# Shaping a minibinder for a LytR/AlgR response regulator

Our target is a DNA-binding response regulator of the LytR/AlgR family, from Alphaproteobacteria, and our sequence may cover just one domain. The site combines an acidic helix, which also presents hydrophobic side chains, with nearby loops.

Here is the target: MTDRQLARCRILIVEDEYLLADELAIELAELGATVLGPAPDVQTALRLLSDGEALNGAVLDINLGGEPAFPVADRLIAQGVPIVFTTGYDAAAMPDRFKNVPRCEKPFSIARMTAAMVKAFRPSFGASLASTCRECSVALAGTRPRSRPA

And here is the starting 84-residue minibinder: NSEKEREKEYYIKHALVDLKKALEHEDKAMFITLVELVFKRAKREGWPIEDLEYMLREVKEEFGHNPILKSYFEFFEEEIKKYQ

Here is the predicted structure of the unmutated complex.
């Protein structure tokens, strides 16, 4: 059952719900990923990003206890890192610049979330800047913003 | 094994916070998801059933008088009955 689909991928989790963050971290690690965080808030997430380590993907809760994660998303997009948002029932309106970012609504099964992350974080789709994961070559159907020339 | 027990106590503390938030918001889908995660962890680590019963008692102590939440506690109770 454990396929190392995310071997050598470095993935940031930004999520303030402890149980979801904990289980996601375990599942990603079982798929071979190195997990950064989980970061429960924007400030912690931004500190992790300032270390300059390359990332292959990030999972971001849109609303971190009432604080929007959009500053983290903007920074990740500027670095070419693919993202998947998670949304709660009371998520704030999504800015138009993120309309093509994949989303998973809470509550979600860990299996569905993991599948979405494998699909979104595969290096061939994100190969522009962030990917070093050769085993993630199966097609990514995600729609993340391209570098600015579009 | 005091390190494993400490890690379990930390997990239970935070799980109770998450469970109580779902109860406070009357978010049944979230509550069910969180209970399933707790039981998955308990099974993986071989927790005694008393830990799960403790968690149910803690949430019922704070929310058990609310009749809207009766089915939430019934779900948790059914998961305890299945636990081996």
């Amino acid at each position: 059952m454990t396929d190392r689909q995310l071997a050598r991928c470095r993935i940031l989790i930004v999520e303030d719900e402890y149980l979801l963050a904990d289980e996601l971290a375990i599942e990603l690690a079982e798929l071979g990923a190195t997990v950064l965080g989980p970061a429960p808030d924007v400030q912690t997430a931004l500190r992790l990003l300032s270390d300059g380590e390359a990332l292959n993907g990030a999972v971001l809760d849109i609303n971190l206890g009432g604080e929007p994660a959009f500053p983290v998303a903007d920074r990740l997009i500027a670095q070419g890192v693919p993202i998947v948002f998670t949304t709660g029932y009371d998520a704030a309106a999504m800015p138009d610049r993120f309309k093509n970012v994949p989303r998973c609504e809470k509550p979600f099964s860990i299996a569905r979330m993991t599948a979405a992350m494998v699909k979104a974080f595969r290096p061939s789709f994100g190969a522009s800047l962030a990917s070093t994961c050769r085993e993630c070559s199966v097609a990514l159907a995600g729609t993340r913003p391209r570098s600015r020339p579009a | 094994n005091s390190e494993k027990e400490r890690e379990k106590e930390y997990y239970i503390k935070h799980a109770l916070v998450d469970l109580k938030k779902a109860l406070e918001h009357e978010d049944k889908a979230m509550f069910i998801t969180l209970v399933e995660l707790v039981f998955k962890r308990a099974k993986r680590e071989g927790w005694p059933i008393e830990d799960l019963e403790y968690m149910l008692r803690e949430v019922k102590e704070e929310f058990g008088h609310n009749p809207i939440l009766k089915s939430y506690f019934e779900f948790f109770e059914e998961e305890i009955k299945k636990y081996q």

On binder helix 1, Tyr10, Tyr11, His14 and Ala15 gather around target Tyr18 and Leu19. Binder helix 2 reaches target Leu19 and Pro107 and offers positive charges to target Asp22, Glu23 and Glu27.

Every structure and every effect on binding here is computed, not measured. Mutations are always in the binder, and we compare each mutant with the parent, the best design so far.

## 1. p.Tyr11Ala, p.Asp18Glu, p.Leu34Ile

For p.Tyr11Ala, p.Asp18Glu and p.Leu34Ile together, predicted binding is far lower. All three original residues touch target Leu19, and binder Asp18 hydrogen-bonds to the backbone of target Tyr18 and Leu19. This patch may be disrupted, but the mutant cannot be placed reliably. We keep the starting design.

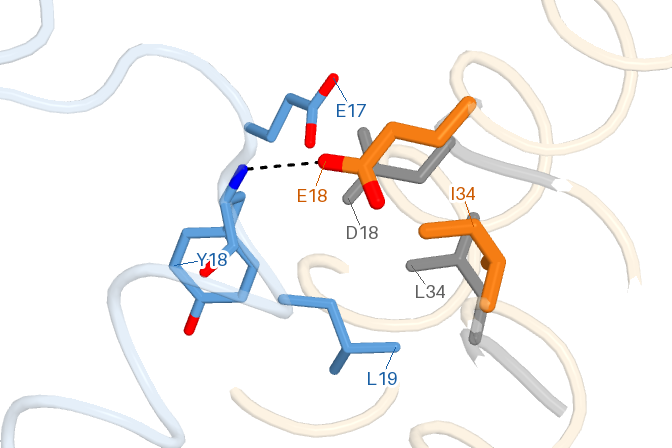
Mutations p.Asp18Glu and p.Leu34Ile, with old side chains in gray, new ones in orange, and target Glu17, Tyr18 and Leu19 in blue. Each close-up shows one of several predicted models, with close polar atoms joined by dashes; a bond that most other predictions lack is treated as absent in the text.

## 2. p.Asp27Asn

With p.Asp27Asn in place, the binder is predicted to outperform the parent. This loop residue goes from grazing target Tyr89 to resting against it. Binder Lys21 and Met30 also gain contact with that tyrosine, and binder Ala22 makes a backbone hydrogen bond to it. Removing a negative charge plausibly eases the approach to an acidic surface. This mutant becomes our parent.

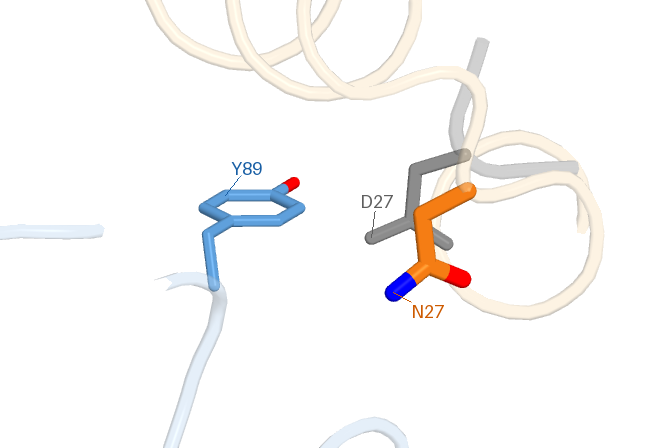
Mutation p.Asp27Asn beside target Tyr89.

## 3. p.Asp18Arg, p.Thr33Phe, p.Arg41Tyr

Our model suggests that combining p.Asp18Arg, p.Thr33Phe and p.Arg41Tyr severely hinders recognition. In the parent, Asp18 holds the target backbone, while on helix 2 Thr33 meets target Pro107 and Arg41 pairs with target Asp22. Charge or bulk could be responsible, but no dependable complex emerges to tell us.

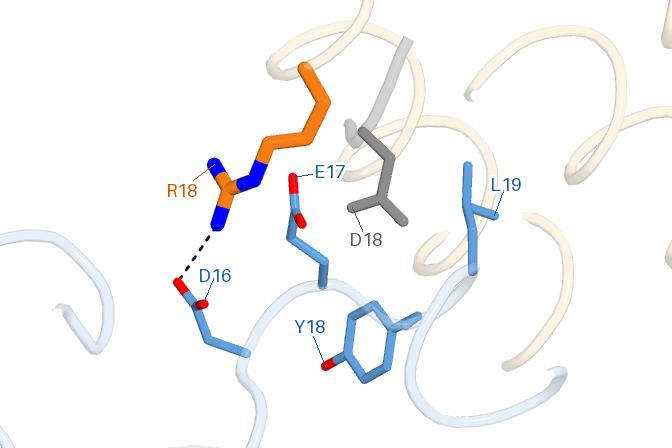
Mutation p.Asp18Arg with target Asp16, Glu17, Tyr18 and Leu19.

## 4. p.Ala22Lys

It seems from the prediction that the p.Ala22Lys mutant binds less strongly than the parent. This helix 1 position trades its backbone hydrogen bond to target Tyr89 for a salt bridge with target Glu17. Meanwhile, binder Lys21 loses its bridges to target Asp16 and Glu17, so the neighboring lysines may be competing.

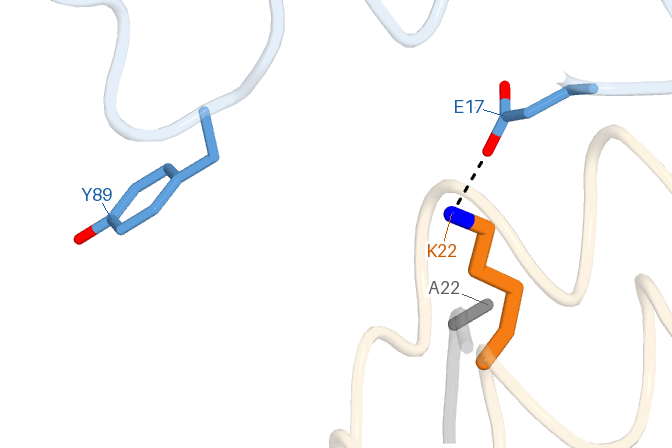
Mutation p.Ala22Lys with target Glu17 and Tyr89.

## 5. p.Ile80Leu

With p.Ile80Leu, the modelled binder may well bind just as before. Neither side chain makes lasting contact with the target from helix 4, which probably explains the indifference. We retain Ile80.

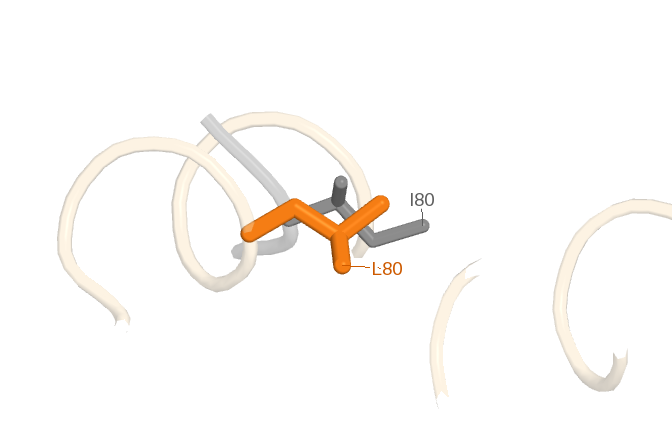
Mutation p.Ile80Leu, with no target residue near enough to draw.

## 6. p.Lys21Gln, p.Ala29Thr, p.Leu37Met

As long as p.Lys21Gln, p.Ala29Thr and p.Leu37Met are included together, we expect the binder to fall far short of the parent. The parent's Lys21 pairs with target Asp16 and Glu17, its Ala29 touches target Pro107, and its Leu37 nestles against target Leu19, Leu20 and Glu23. Glutamine cannot form salt bridges, but the mutant's placement is uncertain and we cannot divide the blame.

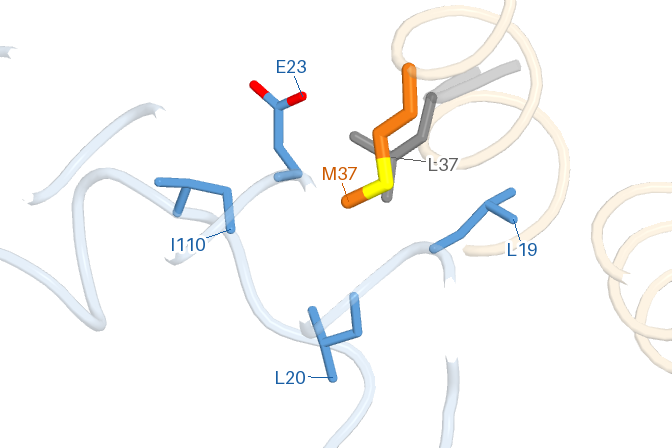
Mutation p.Leu37Met with target Leu19, Leu20, Glu23 and Ile110.

## 7. p.Glu79Gln

For p.Glu79Gln, predicted binding is about steady. This helix 4 position has no persistent target contact before or after, so its charge seems to matter little. The parent stays.

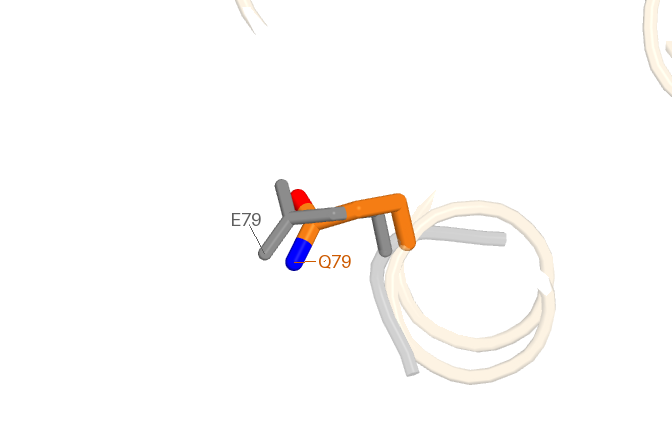
Mutation p.Glu79Gln, with no target residue within drawing range.

## 8. p.Tyr11Phe, p.Asp18Tyr, p.His25Ala

With p.Tyr11Phe, p.Asp18Tyr and p.His25Ala in place, the binder is predicted to underperform the parent badly. Along the parent's helix 1, Tyr11 and Asp18 engage target Tyr18 and Leu19, and His25 leans on target Tyr89. A ring may fit poorly where aspartate meets the target backbone, although we have no trustworthy mutant complex to check.

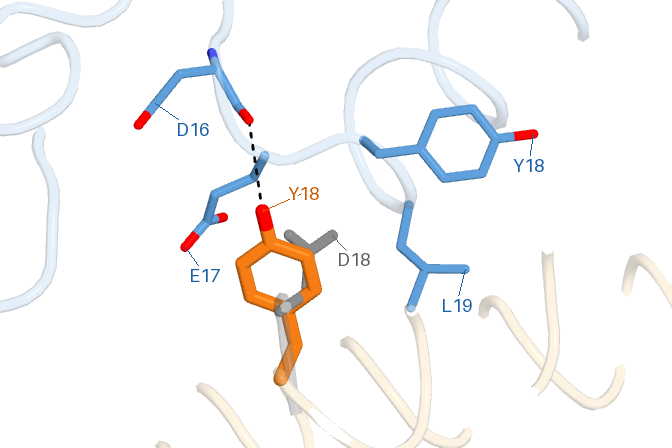
Mutation p.Asp18Tyr with target Asp16, Glu17, Tyr18 and Leu19.

## 9. p.Lys40His

Our model suggests that p.Lys40His greatly hinders recognition. On helix 2, lysine forms salt bridges with target Glu23 and Glu27. Histidine, shorter and mostly neutral, touches target Ile110 instead. Binder Lys21, Ala22 and His25 also let go of target Tyr89, which suggests that the whole binder shifts.

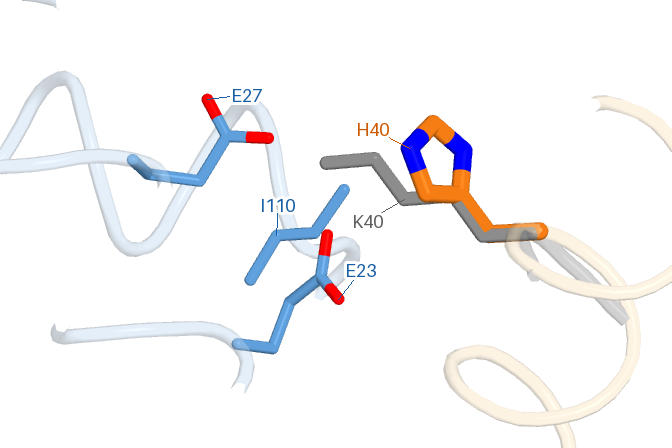
Mutation p.Lys40His with target Glu23, Glu27 and Ile110, the old binder overlaid on the new pose.

## 10. p.His25Met

It seems that the p.His25Met mutant, as modelled, binds far less strongly than the parent. Histidine lies against target Tyr89, whereas methionine finds no stable partner. Binder Lys21 also loses target Tyr89 and its bridge to target Glu17. A flat ring may support this edge better than a flexible chain.

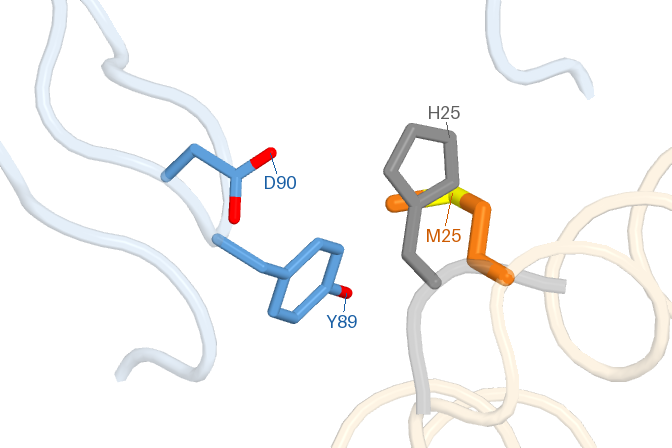
Mutation p.His25Met beside target Tyr89 and Asp90.

## 11. p.Lys21Trp

With p.Lys21Trp, the binder may well bind much less avidly, our prediction says. Lysine offers charge to target Asp16 and Glu17 and a slender chain to target Tyr89. Tryptophan is neutral and bulky, and either property could explain why no convincing binding arrangement appears.

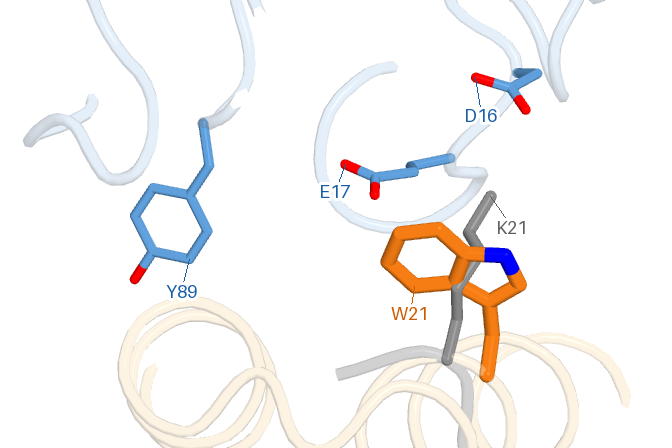
Mutation p.Lys21Trp with target Asp16, Glu17 and Tyr89.

## 12. p.Asp18Glu, p.Lys21Glu, p.Lys40Ile

As long as it carries p.Asp18Glu, p.Lys21Glu and p.Lys40Ile, the binder is expected to underperform the parent. Binder Glu18 preserves the hydrogen bonds to the target backbone, but binder Glu21 disengages, and position 40 exchanges its salt bridges for contact with target Ile110. Binder Ala22, His25 and Asn27 release target Tyr89. A new bridge from binder Arg44 to target Glu27 may partly compensate, though the contacts don't fully explain why this loss is milder than with p.Lys40His or p.Lys21Trp.

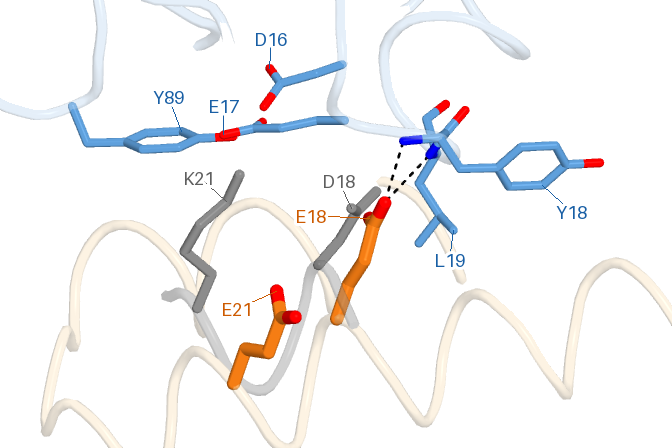
Mutations p.Asp18Glu and p.Lys21Glu with target Asp16, Glu17, Tyr18, Leu19 and Tyr89.

## 13. p.His25Lys

For p.His25Lys, computed binding is lower. Lysine fails to keep histidine's contact with target Tyr89. Binder Lys21 and Ala22 lose that tyrosine too, and Lys21 drops its bridge to target Asp16. Again, a flexible chain seems a poor substitute for the ring.

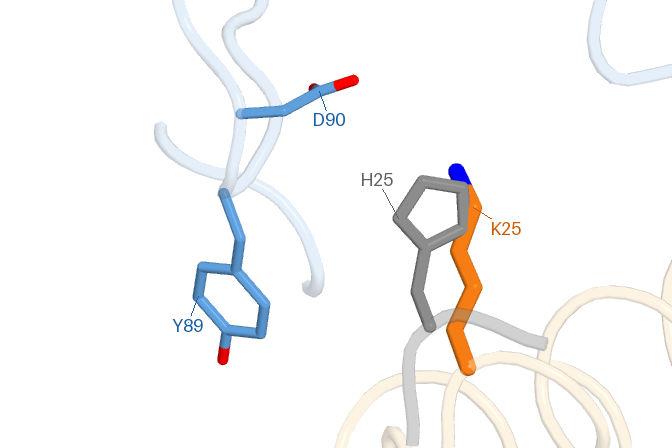
Mutation p.His25Lys beside target Tyr89 and Asp90.

## 14. p.Tyr11His, p.Lys21Tyr, p.Ala29Leu

With p.Tyr11His, p.Lys21Tyr and p.Ala29Leu in place, the binder is predicted to trail the parent by a wide margin. These alter the cover over target Tyr18 and Leu19, remove the charge facing target Glu17, and add bulk beside target Pro107. Losing binder Lys21 may contribute, but the new contacts cannot be established.

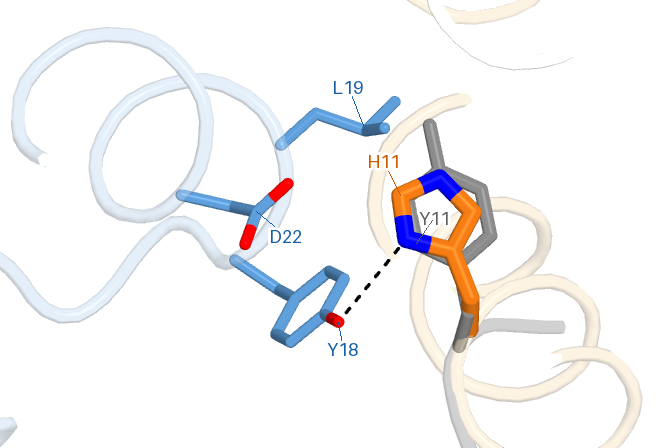
Mutation p.Tyr11His with target Tyr18, Leu19 and Asp22.

## 15. p.Tyr10Phe, p.Tyr11Arg, p.Arg44Asp

Our model suggests that p.Tyr10Phe, p.Tyr11Arg and p.Arg44Asp together hinder recognition. Binder Phe10 only brushes target Tyr18. Binder Arg11 hydrogen-bonds to that tyrosine and pairs with target Asp22, but gives up target Leu19. On helix 2, position 44 loses its bridge to target Glu23 and Lys40 loses target Glu27, while Arg41 picks up target Glu23. The gains apparently fail to cover the losses.

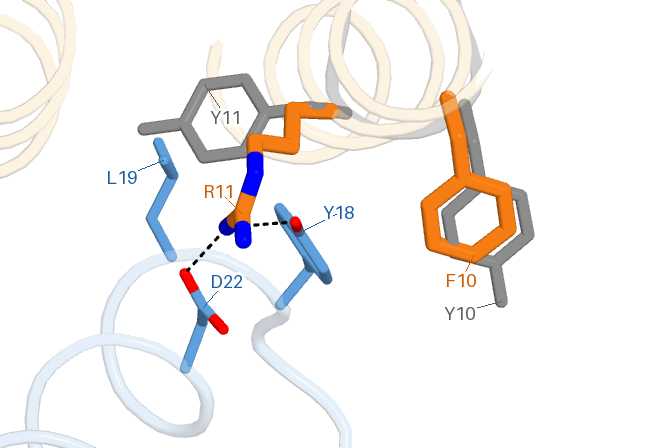
Mutations p.Tyr11Arg and p.Tyr10Phe with target Tyr18, Leu19 and Asp22.

## 16. p.Ala22Phe, p.Thr33Ile, p.Leu37Val

It seems that the mutant with p.Ala22Phe, p.Thr33Ile and p.Leu37Val binds far less strongly than the parent in our model. Binder Phe22 touches target Glu17 instead of hydrogen-bonding to target Tyr89, which binder Lys21 and His25 also leave. Binder Ile33 adds target Phe108, and the shorter Val37 cedes target Leu20 to binder Leu34. Bulk at position 22 is a suspect, as with p.Ala22Lys, but is not isolated here.

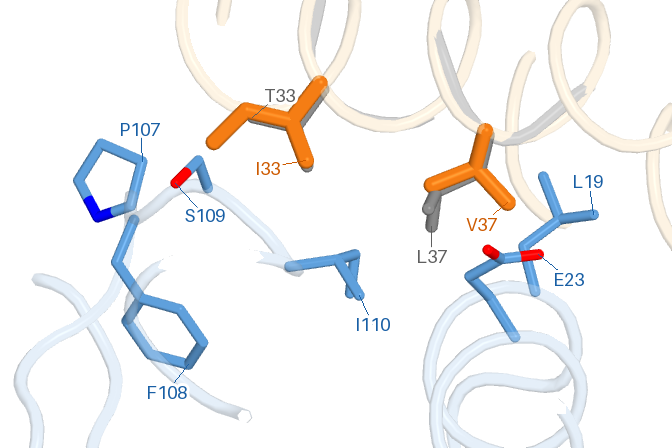
Mutations p.Leu37Val and p.Thr33Ile with target Leu19, Glu23, Pro107 and Phe108, the old binder overlaid on the new pose.

## 17. p.Lys21Phe, p.His25Ile, p.Met30Leu

With p.Lys21Phe, p.His25Ile and p.Met30Leu, the modelled binder may well bind far less avidly. All three parent residues touch target Tyr89, and Met30, on helix 2, also reaches target Leu20, Lys106 and Pro107. The mutant has no well-defined placement. Because changes at 21 or 25 hurt on their own, we learn little about leucine at 30.

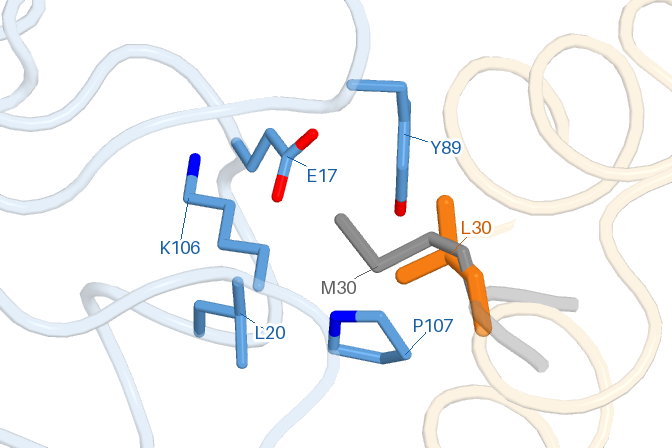
Mutation p.Met30Leu with target Glu17, Leu20, Tyr89, Lys106 and Pro107.

## 18. p.Asn27Ser, p.Arg41Lys, p.Glu79Gln

As long as p.Asn27Ser, p.Arg41Lys and p.Glu79Gln are included, the binder is predicted to outbind the parent. Binder Ser27 still meets target Tyr89, binder Lys41 still pairs with target Asp22, and binder Gln79 has no regular partner. Binder Lys21 even loses its bridge to target Asp16, so the contacts don't explain the gain. Alone, p.Glu79Gln changes little, which points toward the other mutations without separating them. We carry all three forward.

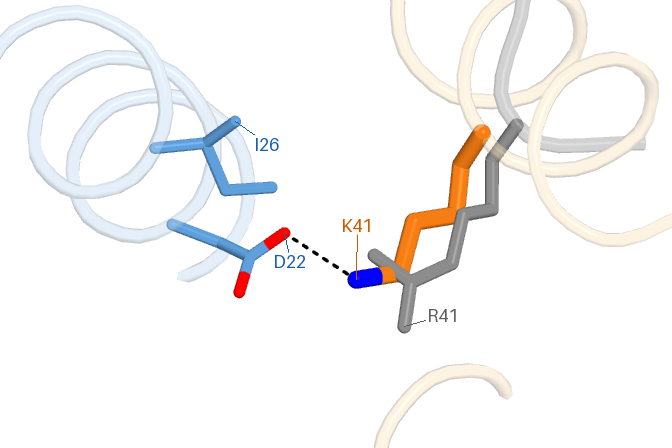
Mutation p.Arg41Lys with target Asp22 and Ile26.

## What this target wants

Our best design is mutant 18: NSEKEREKEYYIKHALVDLKKALEHESKAMFITLVELVFKKAKREGWPIEDLEYMLREVKEEFGHNPILKSYFEFFEEQIKKYQ

Relative to the start, it carries p.Asp27Ser, p.Arg41Lys and p.Glu79Gln. Its predicted binding is far better, and its interface is modelled with confidence.

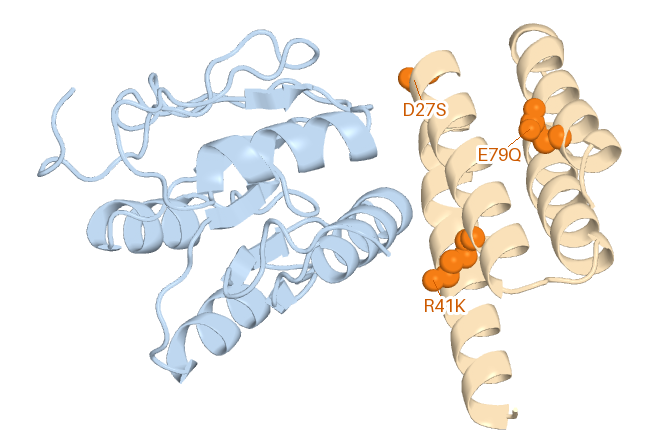
The final complex, with the target pale blue, the binder pale orange, and side chains that differ from the start as orange spheres.

So what do the predictions favor? Around target Tyr18 and Leu19, they favor keeping the binder's aromatic Tyr10 and Tyr11, hydrophobic Leu34 and Leu37, and an Asp18 that hydrogen-bonds to the target backbone, although these positions are only tested in combinations. Opposite the target's acids, they favor positive charge, most clearly binder Lys21 facing target Glu17 and binder Lys40 facing target Glu23 and Glu27, with basic residues at binder positions 41 and 44 alongside.

Around target Tyr89, they favor the binder's small Ala22, the ring of His25 and a neutral polar residue at 27, with Met30 spanning across to target Pro107. They argue against replacing binder Lys21 or Lys40, enlarging Ala22, swapping His25 for a flexible chain, or gaining a new contact at the expense of the hold on target Tyr89.